# An antibody Fv against a cyanobacterial DUF488 protein

The Fv covered two helical stretches and a neighbouring loop of a DUF488 domain-containing protein from Cyanobacteriota, a surface where leucines lay among arginines, serines and threonines. Every structure and every effect on binding described here was computed by a prediction model, not measured.

Target sequence: MLTSYYAVTPPETPGAICISRGMPHRTRYRRYWPLAPGKWFKSVSRATYLSRYRTILDALDPERVWAELYELAAGAEPILLCFESPQGFCHRRLAARWLASNLGVTVPEGRLENGRRITVAPW

Starting Fv: VH: QVQLVQSGAEVKKPGSSVKVSCKASGYNITTATVHWVRQAPGQGLEWIGWIDALFRLIEYNEKFKGKATITADESTNTAYMELSSLRSEDTAVYYCARIIPERGVTYWGQGTLVTVSS VL: DIQMTQSPSTLSASVGDRVTITCRSSQSLYNPDIEIRVEWYQQKPGKAPKLLIYKASNLGSGVPARFSGSGSGTEFTLTISSLQPDDFATYYCFQDYNNVGTFGQGTKVEVK

Here is the predicted structure of the unmutated complex.
């Protein structure tokens, strides 16, 4: 499982899954709503963002989320997407850390280039 | 039940560094942020920074950027705060705290006295 | 950085008195889209601080009902409706509205 961002991940990319509240104009990604932030996501401090997103994650079962993401990816490796570049703040990093910590797995930032997995950052 | 146990008091010379540990028990340090706060003798509370060990995110008071380094080790359930280039003005009691602002719950370590003298 | 200025610096009071401590921020902490991030702490000599109030007005866990907080924008108050012997301590306000925390300088409440 990877995280990535829309600018480097076309909608047809195998395993591409939107976990943001919106997606790029005129695109259709598969969507996984349970990992999206609340409507507050643009209007709060970073400290409040972290606290509220933690509340969302605390209500979820990490093993169930993992299984649902793999099912949604239909046999491909899931790639969890939002807008920000890897240098920007984004909840995909928070979701990745939550899965990694709870399941003992690795969910790095990366992308597919010509079907090949490229790892950019280990969150 | 929930405890934060800090490392013992230290006496340091000017120009040296110190690393204070904060071991959590009764909970996992990934469940809330850990804050670092200091109090010089006879003075008020001064916020140093915080770490979110789950998300691996850190924020510092501007005064402490480049001077303090906050880290966490999930495998030992321990947070750390290191001060470099110690000066006599850094003599203080240093606290770690687990803060859950949404629930109005805080836990504080017992404090670590760091004395900087020649 | 947002500065928090407390008044008074020292307050002499007797058991049973109503005590009010004020904290003023250097800029407004009000935003209709986010929670207020103002807290009040109690500290006794040689001990770690104890949370009293969070979100400007909510009682912390296990805090007696004689403590209350109020305020918005730039001015916040802590009130003790009837001072008890256990309430002689130093009190601090705290904010982290912009992810960077700041304490007020403290208010010592001492026996008259």

Numbering runs sequentially along each chain. Binder residues are marked VH or VL, and unmarked residues are the target's. Each variant was made from, and compared with, the template, the best design up to that point.

## CDR-H2 and the leucine patch

The first variant was VH L54E/F55L. VH Leu54 had rested against Trp98 and made a backbone hydrogen bond to Arg97, while VH Phe55 covered Leu50, Leu57 and Leu94. The variant ranked far worse. The model could not place it reliably, perhaps because a new charge and a lost ring suited this greasy patch poorly.

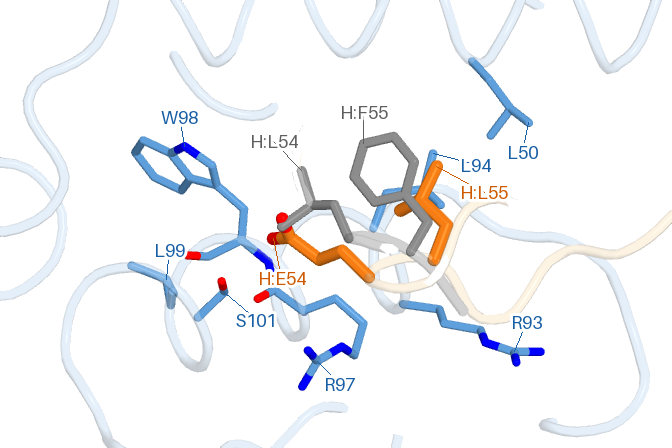
VH L54E/F55L laid onto the template's pose near Leu50, Leu94 and Trp98, with old side chains gray, new ones orange and target residues blue. The close-ups each come from a single predicted structure, whose polar contacts are dashed; only those that persist from model to model count as bonds in the text.

VH F55Y added a hydroxyl to that ring, and VL D33Y replaced a residue that grazed Ser43, Val44 and Arg52. Together they were predicted to diminish binding sharply. No dependable pose emerged; burying a hydroxyl among leucines may have been costly.

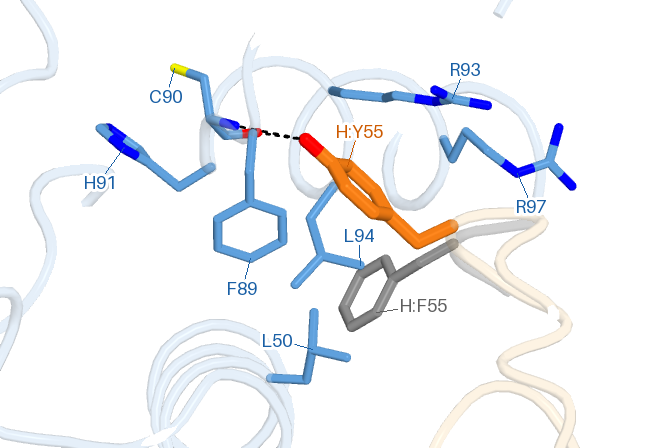
VH F55Y beside Leu50, Phe89, Arg93 and Leu94.

## Around Thr48

In VH P101E with VL R37Q/V100T, only VL Arg37 had reached the target, brushing Ser45, Ala47 and Thr48. This variant ranked better and became the template. VH Glu101 and VL Gln37 both hydrogen-bonded to Thr48, while VL Thr100 made no lasting contact. VH Trp50 gained packing against Arg46 and Ala47, though VH Glu74 lost its salt bridge to Arg97. A less positive binder plausibly suited this arginine-rich face, but no single mutation could be credited.

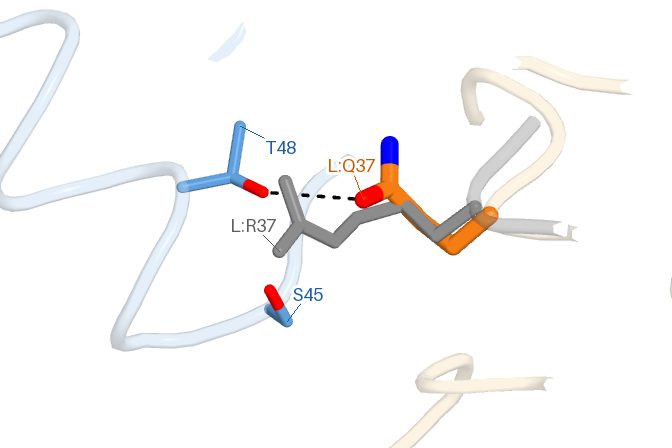
VL R37Q near Ser45 and Thr48, with the old binder laid onto the new pose.

## Arg97, Arg52 and Arg54

VH F55L/R56K altered the ring on the leucine patch and its neighbour, which lay against Arg97 and made hydrogen bonds involving backbone atoms with Arg93 and Trp123. By the model, this Fv was far less likely to bind. It had no trustworthy pose, so lost ring packing and guanidinium hydrogen bonding were only possible causes.

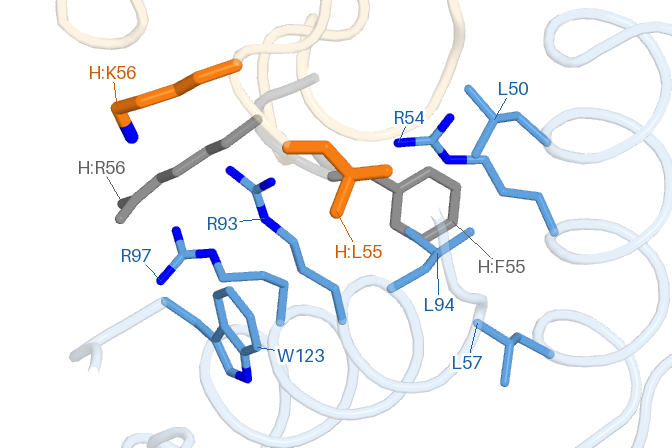
VH F55L/R56K with Leu50, Leu94, Arg97 and Trp123.

VL D33G/E35L/K55Y replaced, respectively, a glancing contact with Ser43, a salt bridge to Arg52 and a positive charge near that arginine. A large reduction in affinity was expected. VL Tyr55 hydrogen-bonded to Thr48, but VL Gly33 and VL Leu35 only skimmed the surface. Losing the salt bridge probably outweighed any relief from repulsion.

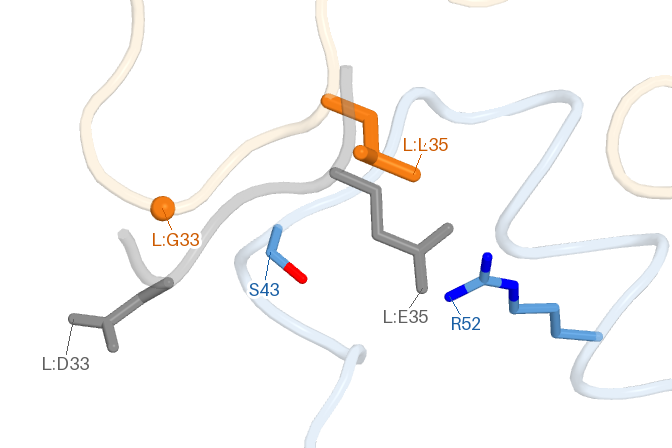
VL D33G/E35L beside Ser43 and Arg52.

VH I99L changed a residue with no persistent contact, and VL I34D one that leaned on Ser43. The pair ranked worse. VH Leu99 stayed clear of the target, while VL Asp34 gained a salt bridge to Arg52 and a hydrogen bond to Thr48. However, CDR-H2 lost contacts with Ala47, Leu50 and Phe89, suggesting that the polar gains came at the expense of packing elsewhere.

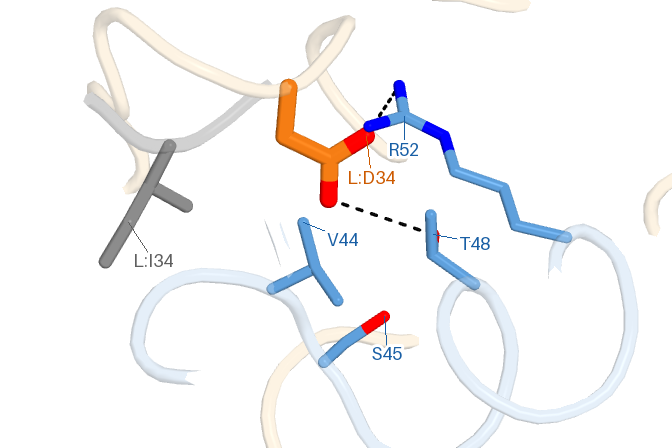
VL I34D near Val44, Thr48 and Arg52, with the old binder laid onto the new pose.

Next came VH T31N/D52Y/E59Q. VH Thr31 had lightly touched Arg54, while VH Asp52 and VH Glu59 formed salt bridges with Arg54 and Arg46, respectively. Predicted binding diminished greatly. VH Asn31 hydrogen-bonded to Arg54 and VH Tyr52 lay on Leu50, but VH Gln59 held nothing steadily. The two missing salt bridges were the likeliest explanation.

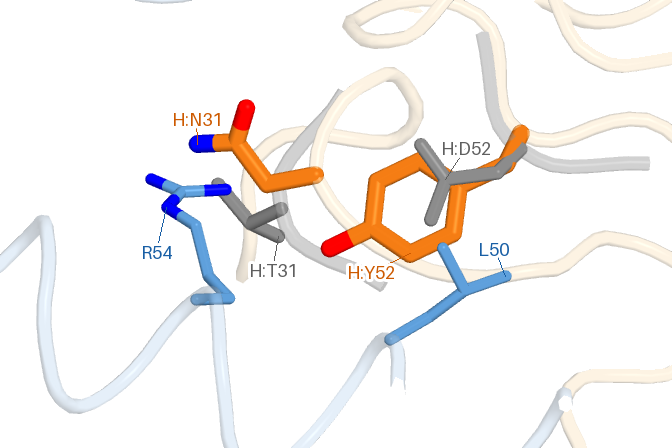
VH T31N/D52Y with Leu50 and Arg54.

## The margins of CDR-H2 and CDR-L3

VH I58T and VL Y97K replaced two residues that had no regular contact with the target. They were expected to enhance affinity greatly, and this variant became the template. VH Thr58 remained off the target and VL Lys97 merely brushed Val44 and Ser45, but VH Ile100 now met Ala47 and VL Asp96 hydrogen-bonded to Thr48. The loops may have settled differently, although these contacts hardly explained so large a gain.

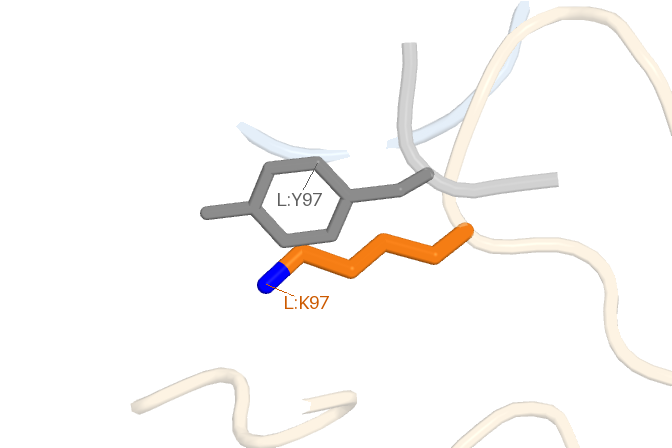
VL Y97K, with no target residue close enough to be drawn.

## Across the helical face

VH T31Q/F55V changed a residue with a backbone hydrogen bond to Arg54, along with the ring spanning Arg54 and the three leucines. The model judged it less likely to bind. VH Gln31 kept the backbone bond, and VH Val55 reached Leu50, Arg93 and Leu94 but not Arg54 or Leu57. Valine was probably too small to cover the patch.

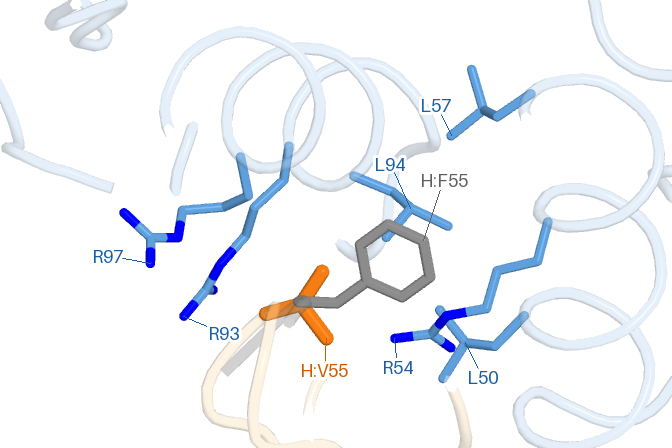
VH F55V among Leu50, Arg54, Leu57, Arg93 and Leu94.

Before VH A32W/W50E/F55L, the alanine had grazed Arg54, the tryptophan had covered Arg46, Ala47 and Leu50, and the phenylalanine had occupied the leucine patch. This combination ranked far worse, with no reliable placement. Removing two aromatic rings presumably sacrificed too much packing, though the new tryptophan could also have interfered.

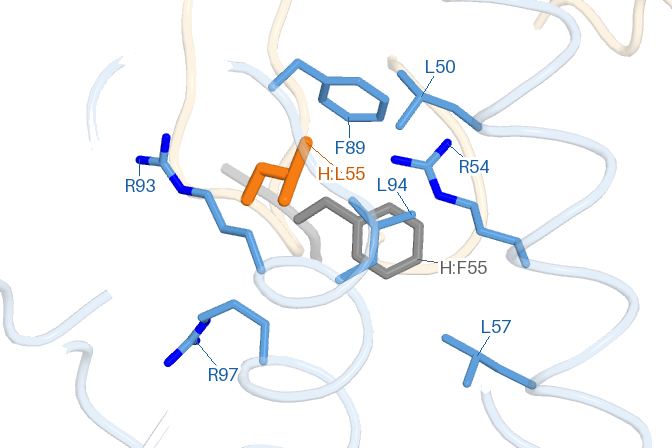
VH F55L near Leu50, Leu57, Phe89 and Leu94.

VH T31D/L54H and VL N99T involved three residues linked by backbone hydrogen bonds to Arg54, Arg97 and Arg46, respectively. A steep fall in binding was predicted. Both VH bonds survived and VH His54 rested on Trp98, but VL Thr99 lost the bond to the Arg46 backbone. That loss, or the more polar side chain beside Trp98, may have been responsible.

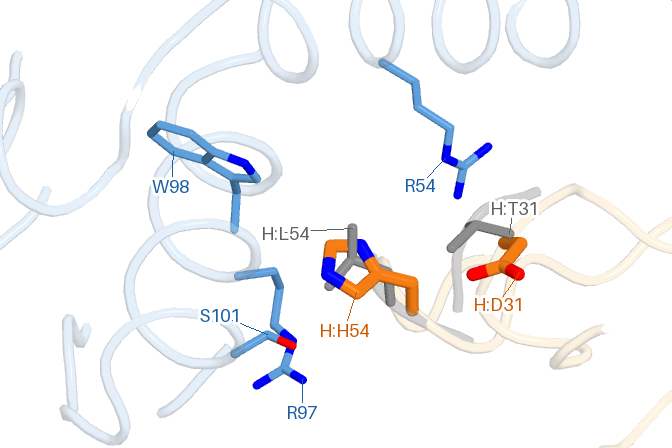
VH T31D/L54H with Arg54, Arg97, Trp98 and Ser101.

## Phe89 and the stretch from Ser43 to Thr55

VH L57I came with VL N31R/D96Y. VH Leu57 had nestled against Leu50, Phe89 and Arg93; VL Asn31 had hydrogen-bonded to Ser43, and VL Asp96 to Ser45 and Thr48. The variant was much less likely to bind, according to the model, and its position was uncertain. Bulky replacements for two short polar side chains could have disrupted that network.

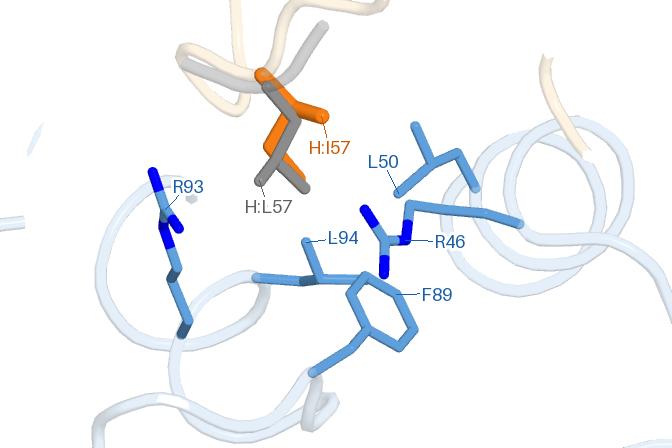
VH L57I beside Leu50, Phe89 and Arg93.

VH L57M changed the same leucine, while VL K97F replaced the lysine skirting Val44 and Ser45. These mutations were expected to reduce affinity substantially. VH Met57 packed against Arg46, Leu50 and Phe89, and VL Phe97 scarcely reached Ser45. Contacts from VH Ile100 to Ala47 and from VL Asp33 to Lys39 disappeared, hinting at a wider shift without clearly explaining the drop.

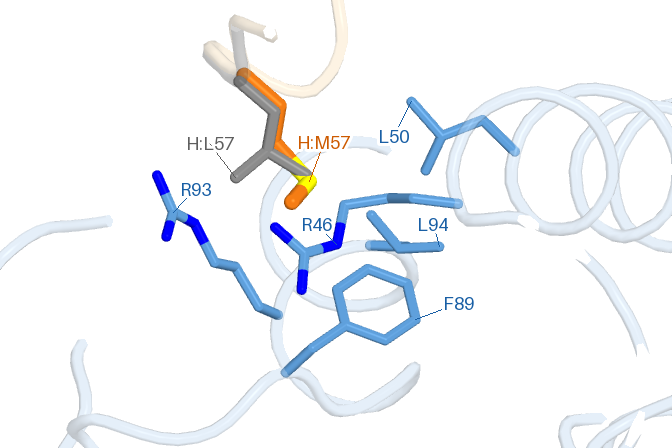
VH L57M with Arg46, Leu50, Phe89 and Arg93.

VL K97P changed that lysine again, alongside VH E102R, whose glutamate had lain against Ser51 and formed a salt bridge with Arg52. The result ranked far worse. VH Arg102 hydrogen-bonded to Thr55 but put positive charge beside Arg52. VL Pro97 only grazed Ser45, and neighbouring VL Asp96 lost both hydrogen bonds. Repulsion and a distorted CDR-L3 were both plausible causes.

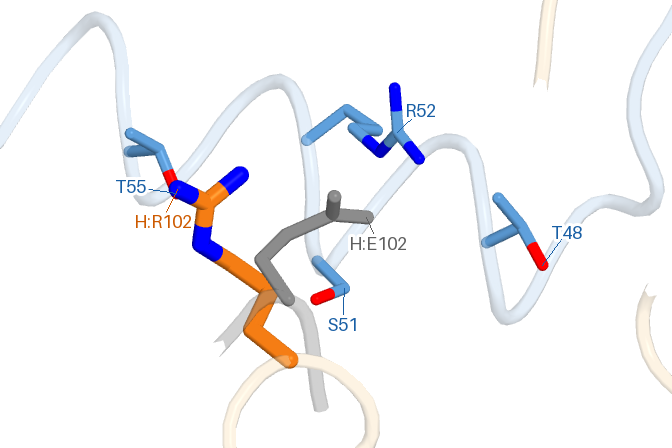
VH E102R near Thr48, Ser51, Arg52 and Thr55.

## The whole interface

The best design carried VH I58T/P101E and VL R37Q/Y97K/V100T. It ranked far better than the starting Fv, and its interface was predicted with confidence.

Final Fv: VH: QVQLVQSGAEVKKPGSSVKVSCKASGYNITTATVHWVRQAPGQGLEWIGWIDALFRLTEYNEKFKGKATITADESTNTAYMELSSLRSEDTAVYYCARIIEERGVTYWGQGTLVTVSS VL: DIQMTQSPSTLSASVGDRVTITCRSSQSLYNPDIEIQVEWYQQKPGKAPKLLIYKASNLGSGVPARFSGSGSGTEFTLTISSLQPDDFATYYCFQDKNNTGTFGQGTKVEVK

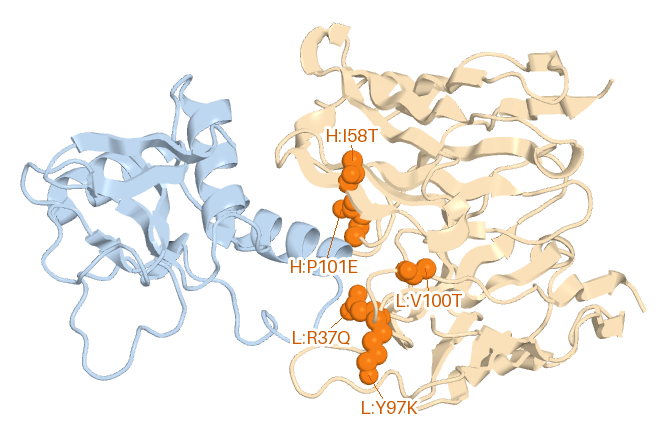
The final complex, with the target pale blue, the binder pale orange and side chains that differ from the start as orange spheres.

The predictions favored a hydrophobic centre around Leu50, built from aromatic rings at VH Trp50 and VH Phe55 and the aliphatic VH Leu57. Around it, they favored acids facing arginines: VH Asp52 for Arg54, VH Glu59 for Arg46, and VH Glu102 and VL Glu35 for Arg52. Short polar side chains at VL Asn31, VL Asp96 and VL Asn99 supplied hydrogen bonds from Ser43 to Thr48.

Variants that replaced VH Phe55, removed those acids or disturbed that polar network all ranked worse, although no mutation was tested alone. An extra salt bridge was no guarantee of improvement. The predicted gains came from keeping the established core and changing residues that had touched the target lightly or not at all.